Biochemist: The target is a HIRAN domain-containing protein from Micrococcales: MTTRTRVKGSAYAVSDAERARYGGREHLLIAEPDNEADPSAVAAYGKGHRVGYLSTARAASLAPLLAQLPGDAFRVTGSSTTSSTIVLWVDVPKVEPLRRFVRSSA

The starting antibody Fv, with each chain numbered sequentially: VH: EVQLVESGGGLVQPGGSLRLSCAASGFTFSSYNMNWVRQAPGKGLEWVANIWYDGSSQYYVDSVRGRFTISRDNAKNSLYLQMNSLRAEDTAVYYCARKARYEDPGKEGTLDYWGQGTLVTVSS VL: DIQMTQSPSTLSASVGDRVTITCRASQSLVYLLAWYQQKPRKAPKLLIYKASILESGVPSRFSGSGSGTEFTLTISSLQPDDFATYYCQQKISVRYTFGGGTKVEIK

Co-folded model of the target and the binder:
């Protein structure tokens, strides 16, 4: 079970060209516990490049659960929508199914 | 140009104390998380401690927790390591290292600049 | 903490040789791994970040590859300036860890 979540900009602008080049149908979600601005931050990466972040609220609920998973970073499907700019979306696991998955993998 | 200069190393007996300093220049020191990394003679690198840019959080390797205290004075562009209850295994060159910021894209999270180190010898 | 295992610990090679250094992590780093070069009595220098991206000024004979738990540093044609010790380092955790190092010596 997933929910569609907007990939928000970081403190630095991510251009439409960068979103188009690196964003896509697959993203990696990576917790950044050493991030000086926000230790709960969860970054979204496309094709090896950081393309933005989850919202503070979404990141706070997911980061502790992602930290408990062994193995690779969280691979998620994504999409883009275009109006006046390119907006990237990622399909993140809902918190309760993810919590059950983490618990069963312990 | 970014410069980090460590000082305060020397010879000390087991159980003793020593305070290391790192003078920073060429960048806005108060915007960067800072680290101490040590290297025992003939051995590899070991991360020791870090401190947040505003001094709000500190983390330590388990072997030094409770004995070492990392601190900073942003007005003096200086990083410190207070080392108490020193043991022979603390003998090492101690490096000051800057963490690249997540707000600066590219090298974020790496230790992008290092000092030349200061030697601490703990010996009877 | 994330354990980092480098191999080999020491490597003897001649100028012009292709050398390969391996780093293994106890859990996935994705591609959040850095390589550092350290010459005798000098501080380490950042060489490669994000597993494969060369730091500015690093010669193109250096390359990095890998993701997940296994990473490789390659020097395609060893030069005299490359005799040094190389360390991998994970950056996915607030508590950083380094590999044990690989010393590249002249044969």
């Amino acid at each position: 079970m997933t929910t569609r979540t907007r990939v928000k900009g970081s403190a630095y602008a991510v251009s439409d060209a960068e979103r188009a080049r690196y964003g896509g149908r697959e993203h990696l979600l990576i917790a950044e516990p050493d991030n000086e601005a926000d230790p709960s931050a969860v970054a979204a990466y496309g094709k090896g490049h950081r393309v933005g972040y989850l919202s503070t609220a979404r990141a706070a609920s997911l980061a502790p659960l992602l930290a408990q998973l062994p193995g690779d970073a969280f691979r998620v499907t994504g999409s883009s929508t275009t109006s006046s700019t390119i907006v990237l979306w990622v399909d993140v696991p809902k918190v309760e199914p993810l919590r059950r998955f983490v618990r069963s993998s312990a | 140009e970014v410069q980090l200069v460590e000082s305060g190393g020397g010879l000390v007996q087991p159980g003793g104390s020593l305070r290391l300093s790192c003078a920073a220049s060429g960048f806005t020191f108060s915007s960067y998380n800072m680290n101490w990394v040590r290297q025992a003679p003939g051995k590899g690198l070991e991360w020791v401690a870090n401190i947040w840019y505003d001094g709000s959080s500190q983390y330590y390797v388990d072997s030094v927790r409770g004995r070492f205290t990392i601190s900073r004075d942003n007005a003096k562009n200086s990083l410190y390591l207070q080392m108490n209850s020193l043991r022979a295994e603390d003998t090492a060159v101690y490096y000051c290292a800057r963490k690249a910021r997540y707000e600066d894209p590219g090298k974020e999270g790496t230790l992008d600049y290092w000092g030349q180190g200061t030697l601490v010898t703990v010996s009877s | 903490d994330i354990q980092m295992t480098q191999s080999p610990s020491t490597l003897s090679a001649s100028v012009g040789d292709r050398v390969t250094i391996t780093c293994r992590a106890s859990q996935s780093l994705v591609y959040l791994l850095a390589w550092y070069q350290q010459k005798p009595r000098k501080a380490p220098k950042l060489l490669i970040y994000k597993a494969s991206i060369l730091e500015s000024g690093v010669p193109s004979r250096f390359s990095g590859s890998g993701s997940g738990t296994e990473f490789t540093l390659t020097i395609s044609s060893l030069q005299p300036d490359d005799f040094a010790t190389y360390y991998c380092q994970q950056k996915i955790s607030v508590r950083y860890t380094f590999g044990g190092g690989t010393k590249v010596e002249i044969k």

Every structure and binding effect here is computed, not measured.

What do VH Asn33Val in CDR-H1, and Lys99Arg and Pro105Glu in CDR-H3, do?

Structural biologist: The modelled interaction gets weaker, with no reliable pose. VH Lys99 had a salt bridge to target Glu36, Pro105 rested against target Tyr12, and Asn33 grazed the site. The individual effects can't be separated.

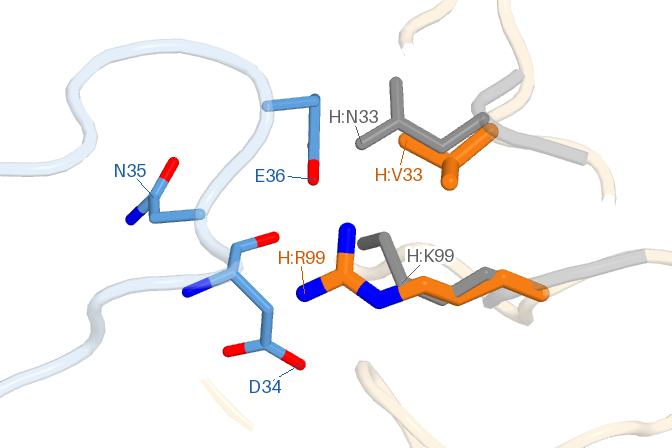
VH Lys99Arg and Asn33Val overlaid near target Asp34 and Glu36, with old side chains gray, new ones orange and target residues blue. Throughout, dashed lines are the polar contacts of just the one model drawn; only those that persist from model to model count as bonds in the text.

Biochemist: And VH Trp52Arg in CDR-H2, with VL Tyr31Phe and Leu33Tyr in CDR-L1?

Structural biologist: They strengthen the modelled interaction, becoming the running best. VH Trp52 lay against target Asp34, Glu36 and Pro39. Arginine keeps Pro39 and hydrogen-bonds to Glu36's backbone, plausibly suiting this acidic loop. VL residue 31 moves from target Tyr45 to Gly48 and His49, bonding backbone to backbone with Gly48. VL residue 33 makes no lasting contact either way.

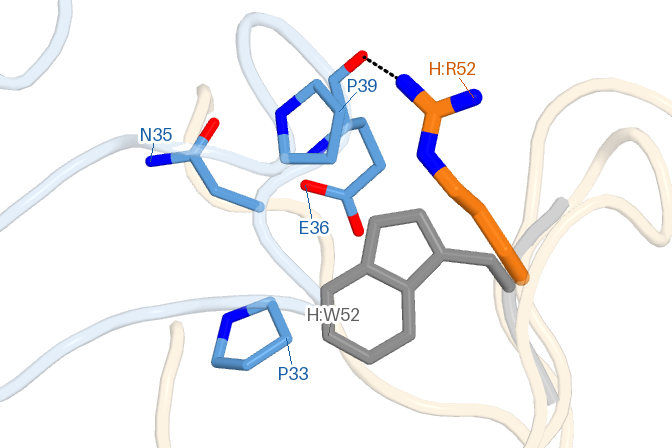
VH Trp52Arg overlaid near target Glu36 and Pro39.

Biochemist: What about VH Ser57Thr and Ala100Tyr, with VL Arg95Thr in CDR-L3?

Structural biologist: The modelled interaction holds about level, so the running best stays. VL Arg95's salt bridge to target Asp72 disappears, while both VH positions are marginal. That bridge may be dispensable, unless the other mutations compensate.

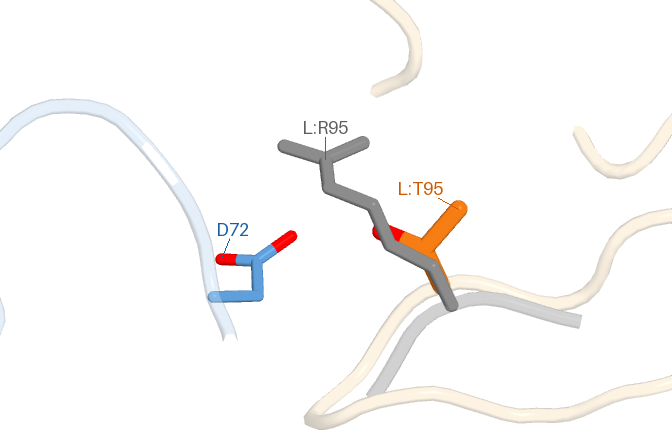
VL Arg95Thr beside target Asp72.

Biochemist: Suppose VH takes Arg52Tyr, Tyr59Leu and Glu103Asn?

Structural biologist: That weakens the modelled interaction. VH Tyr52 trades arginine's contacts with target Glu36 and Pro39 for Pro33 and Asp34, while Leu59 loses the old ring's packing on Pro33. VH residue 103 stays peripheral. Losing positive charge beside an acidic loop may contribute.

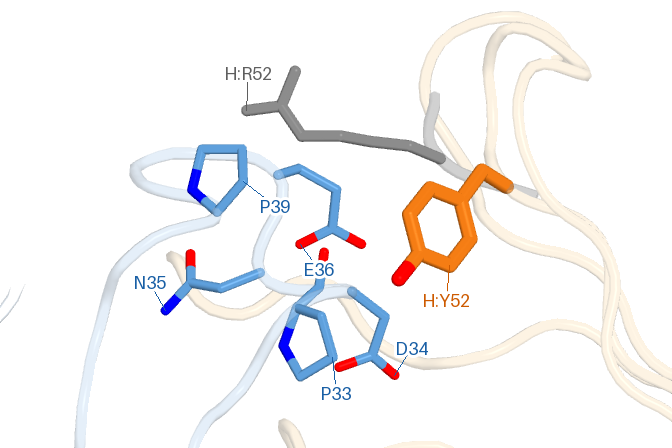
VH Arg52Tyr near target Pro33, Glu36 and Pro39.

Biochemist: How do VH Lys99Glu and Tyr102Asn, with VL Lys50Glu, fare?

Structural biologist: The modelled interaction is far weaker, and no dependable pose emerges. VH Tyr102, in CDR-H3, touched target Tyr12, Glu32, Asp34 and Asn35 and hydrogen-bonded to Asp34 and Glu36. Asparagine probably can't fill that space, and VH Glu99 could repel Glu36. VL Lys50 had no stable contact.

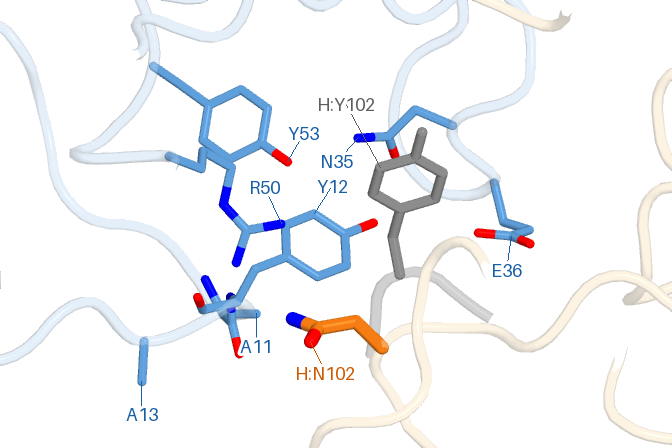
VH Tyr102Asn overlaid near target Tyr12, Asn35 and Glu36.

Biochemist: What of VH Tyr53Asp, with VL Ser93Ile and Val94Pro in CDR-L3?

Structural biologist: The modelled interaction weakens sharply and the pose shifts. VH residue 53 gives up its packing and hydrogen bond with target Glu36. VL Ile93 touches target Pro33 and Asp72 but lacks the hydroxyl that bonded to Ala31's backbone, and VL Pro94 loses valine's hold on target Pro33 and Asp34.

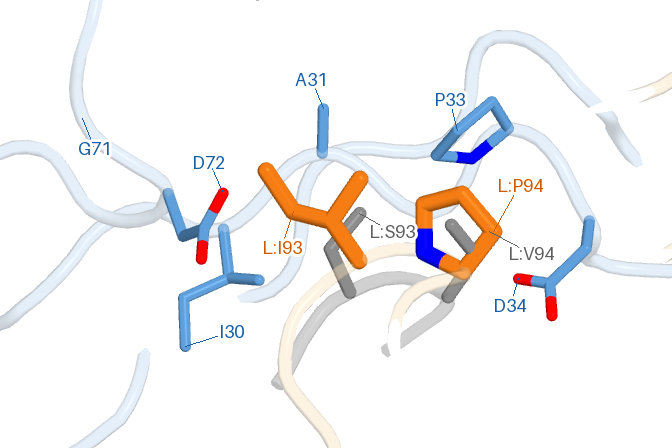
VL Ser93Ile and Val94Pro near target Ala31, Pro33 and Asp72.

Biochemist: Next, VH Asn50Asp and Tyr59Asn in CDR-H2, with VL Ile92Val?

Structural biologist: A weaker modelled interaction results. VH Asp50 brings like charge to target Asp34, which asparagine only brushed, and Asn59 loses target Pro33. The shorter VL Val92 keeps target Asp72 but no longer reaches Ile30. Repulsion and lost packing could both matter.

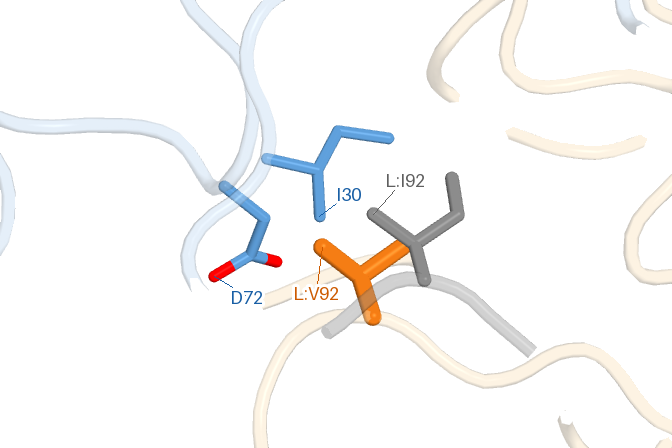
VL Ile92Val beside target Ile30 and Asp72.

Biochemist: And VH Asn50Asp with Tyr102Phe and VL Ser93Asp?

Structural biologist: The modelled interaction gets much weaker, without a credible pose. VH Phe102 lacks the hydroxyl that presumably bonded to target Asp34. The new aspartates replace neutral residues beside target Asp34 and Asp72, inviting repulsion.

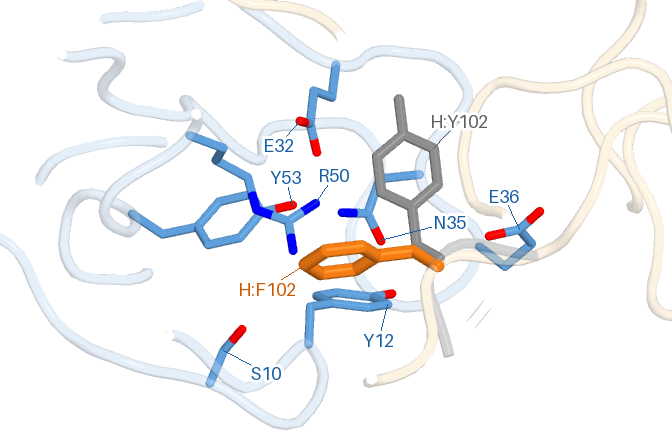
VH Tyr102Phe overlaid near target Glu32, Asn35 and Glu36.

Biochemist: What follows from VH Lys99Asn, with VL Val30Glu in CDR-L1 and Tyr96Phe?

Structural biologist: The modelled interaction gets stronger, and this variant becomes the running best. VL Val30 lay against target Tyr45. Glutamate instead packs and hydrogen-bonds with target His49 and forms a backbone bond with Gly48, which may explain the gain. VH Asn99 gives up the salt bridge to target Glu36, so that isn't essential here. VL residue 96 stays out of contact.

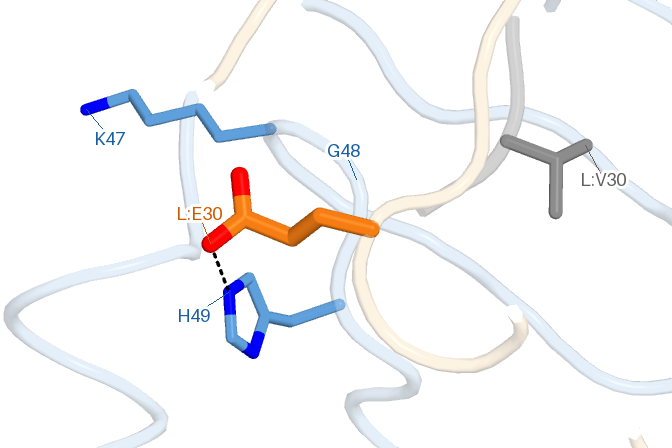
VL Val30Glu overlaid near target Gly48 and His49.

Biochemist: Then VH Asn99Gln, with VL Leu32Ile and Ile92Leu?

Structural biologist: The modelled interaction weakens greatly. VH Gln99 gains a hydrogen bond to target Asp34 and VL Leu92 adds target Ile30, while VL Ile32 loses a faint touch on Tyr45. Elsewhere, VH Arg52 loses a bond to target Pro33, and VL Phe31 leaves His49. These shifts hardly explain so large a drop.

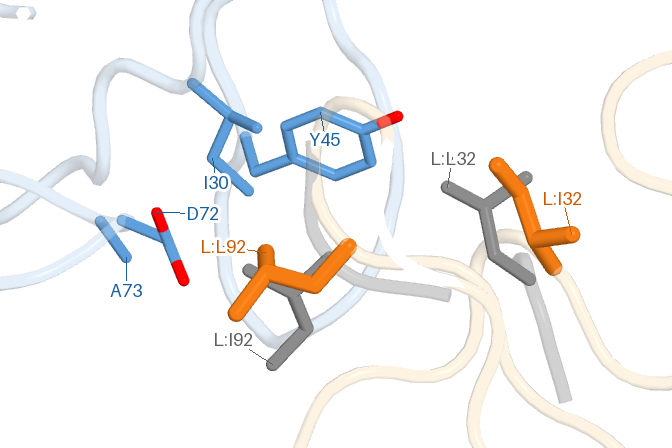
VL Ile92Leu and Leu32Ile near target Ile30, Tyr45 and Asp72.

Biochemist: How about VH Asn33Asp and Tyr102His, with VL Ser28Lys?

Structural biologist: Far weaker is the modelled result, with the pose uncertain. VH Asn33 hydrogen-bonded to target Asp34's backbone, and aspartate adds negative charge there. Histidine may be too short to reproduce VH Tyr102's contacts. VL Ser28 only skimmed target Gly48.

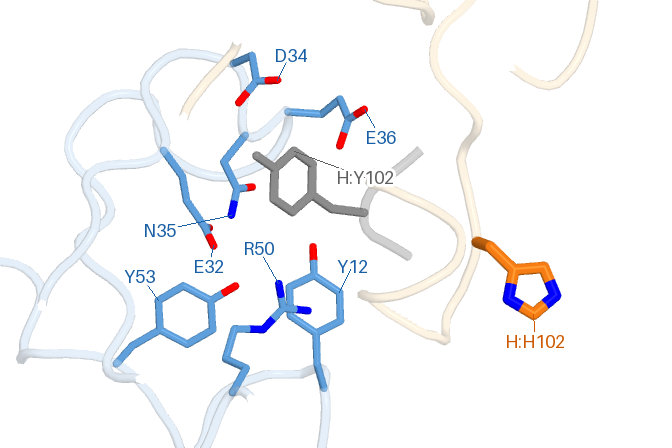
VH Tyr102His overlaid near target Asp34 and Glu36.

Biochemist: And Tyr102Phe, Glu108Asp and Gly109Arg, all in CDR-H3 of VH?

Structural biologist: They leave the modelled interaction much weaker. VH Phe102 keeps target Asn35 and the backbone bond to Glu36 and touches Arg50, but loses Glu32 and Asp34, suggesting the hydroxyl matters. VH Asp108 preserves the salt bridge to target Arg50, and VH Arg109 gains a bond to Tyr45, but VL Glu30 loses target His49.

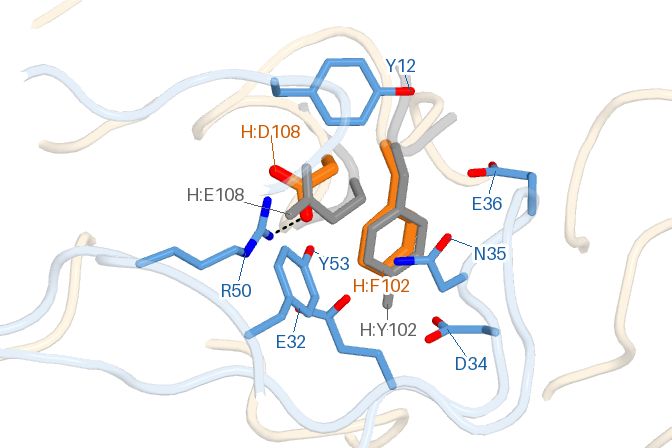
VH Tyr102Phe and Glu108Asp near target Glu32, Asp34 and Arg50.

Biochemist: What about VH Arg52Ile and Tyr102Gln, with VL Glu30Tyr?

Structural biologist: The modelled interaction gets far weaker, with no trustworthy pose. Isoleucine's side chain can't make VH Arg52's bonds to the backbone of target Pro33 and Asn35. VH Tyr102's ring and the VL glutamate facing target His49 go too, so blame can't be assigned.

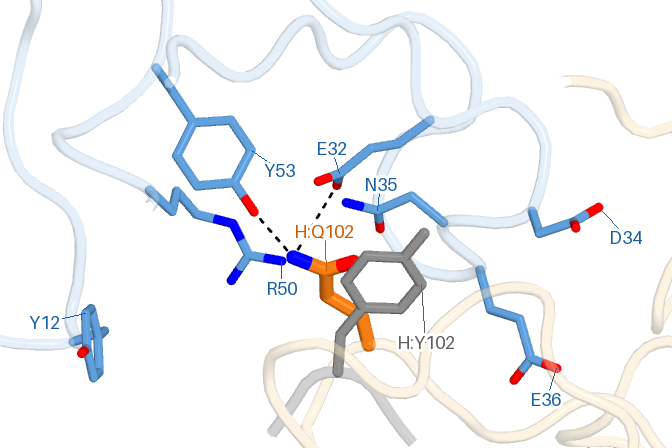
VH Tyr102Gln near target Asp34 and Glu36.

Biochemist: And VH Arg52Ile with Gly106Asp and VL Arg95Pro?

Structural biologist: Again the modelled interaction weakens markedly and the pose is unresolved. Both arginines go, the VH one from target Pro33 and Asn35, the VL one from Asp72. Replacing VH Gly106, near target Arg50, and adding proline might also distort the CDR loops.

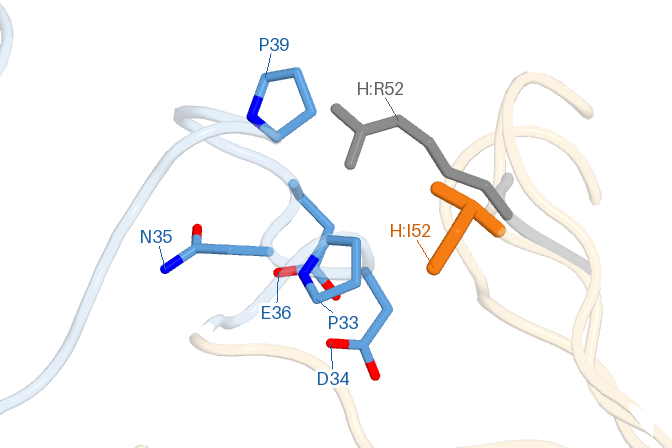
VH Arg52Ile overlaid near target Pro33, Asn35 and Pro39.

Biochemist: What do VH Tyr53Arg and Tyr102Gln, with VL Ile92Leu, give?

Structural biologist: A weaker modelled interaction. VH Gln102 keeps target Asn35 and Glu36 and bonds to Tyr12, but loses Glu32 and Asp34. VH Arg53 adds a bond to target Glu36's backbone, VH Arg101 gains a salt bridge to Glu36, and VL Leu92 reaches target Ile30. These gains apparently don't compensate.

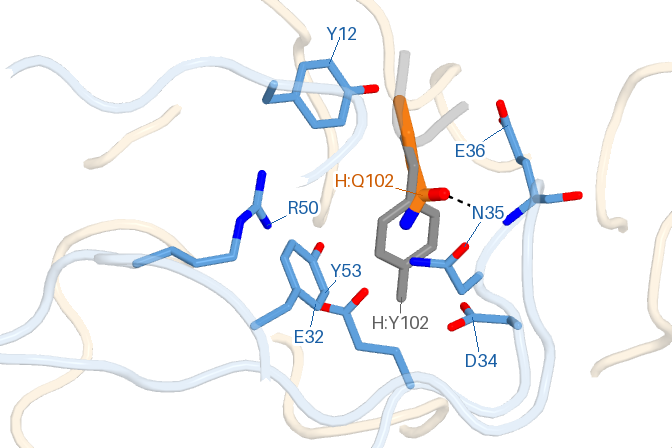
VH Tyr102Gln near target Tyr12, Asn35 and Glu36.

Biochemist: How do VH Arg101Lys and Gly106His, with VL Leu32Ile, turn out?

Structural biologist: The modelled interaction is much weaker. VH Lys101 still meets target Glu36, and the other two lose only glancing contacts. However, VH Pro105 leaves target Tyr12 and VL Phe31 loses its bond to Gly48, hinting at altered loop shapes.

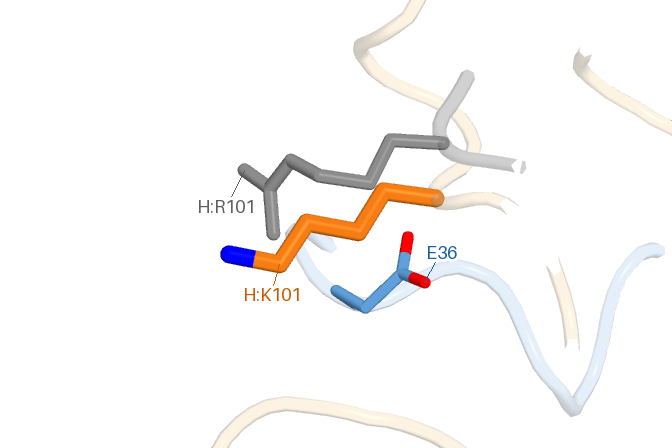
VH Arg101Lys beside target Glu36.

Biochemist: And VH Tyr53Phe and Tyr102Arg, with VL Leu29Val?

Structural biologist: The modelled interaction weakens steeply, leaving no convincing pose. VH Tyr53 lay against target Glu36, and VL Leu29 against target Ile30 and Tyr45, which valine may not reach. Arginine at VH 102 complements the acidic loop's charge but probably not its shape.

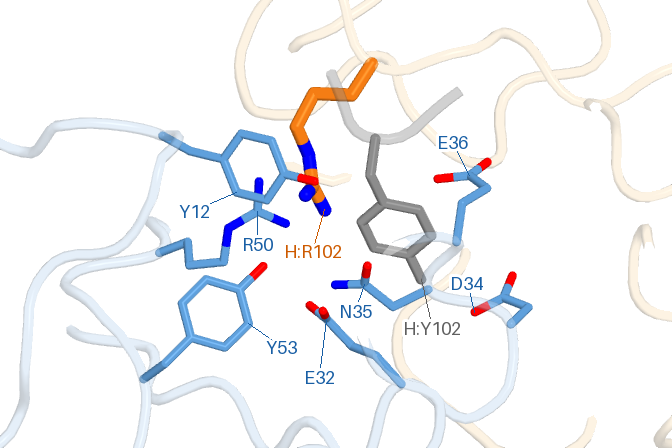
VH Tyr102Arg overlaid near target Glu32, Asp34 and Glu36.

Biochemist: Which design is best overall?

Structural biologist: The one carrying VH Trp52Arg and Lys99Asn with VL Val30Glu, Tyr31Phe, Leu33Tyr and Tyr96Phe. Its modelled interaction is far stronger than the start's, with a confidently predicted interface.

Its sequence is: VH: EVQLVESGGGLVQPGGSLRLSCAASGFTFSSYNMNWVRQAPGKGLEWVANIRYDGSSQYYVDSVRGRFTISRDNAKNSLYLQMNSLRAEDTAVYYCARNARYEDPGKEGTLDYWGQGTLVTVSS VL: DIQMTQSPSTLSASVGDRVTITCRASQSLEFLYAWYQQKPRKAPKLLIYKASILESGVPSRFSGSGSGTEFTLTISSLQPDDFATYYCQQKISVRFTFGGGTKVEIK

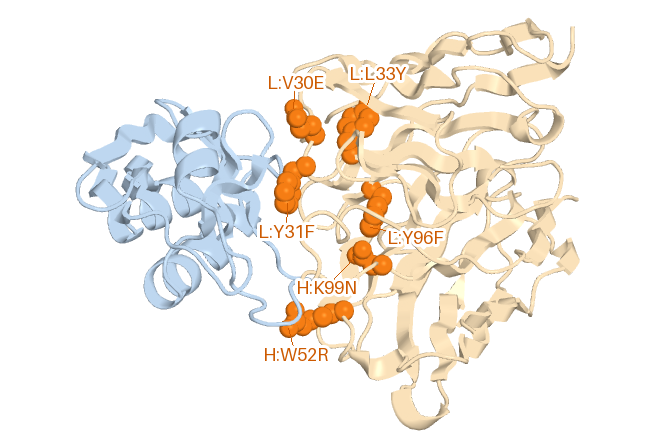
The final complex, with the target pale blue, the binder pale orange and side chains differing from the start as orange spheres.

Biochemist: So what does this target want?

Structural biologist: The predictions favor gripping its acidic loop, Glu32 to Glu36, with tyrosine at VH 102, hydrogen-bonding arginine at VH 52, and aromatic rings at VH 53 and 59. VL Glu30 and Phe31 suit target Gly48 and His49, while VH Glu108 pairs with target Arg50. In CDR-L3, they favor keeping VL Ile92 against target Asp72, Ser93's hydroxyl toward Ala31, and Val94 against Pro33.

They argue against new acids near target Asp34, Glu36 or Asp72, and against replacing VH Tyr102, VH Gly106 or VL Leu32. Mutations always came in groups, so each single-position preference remains an inference.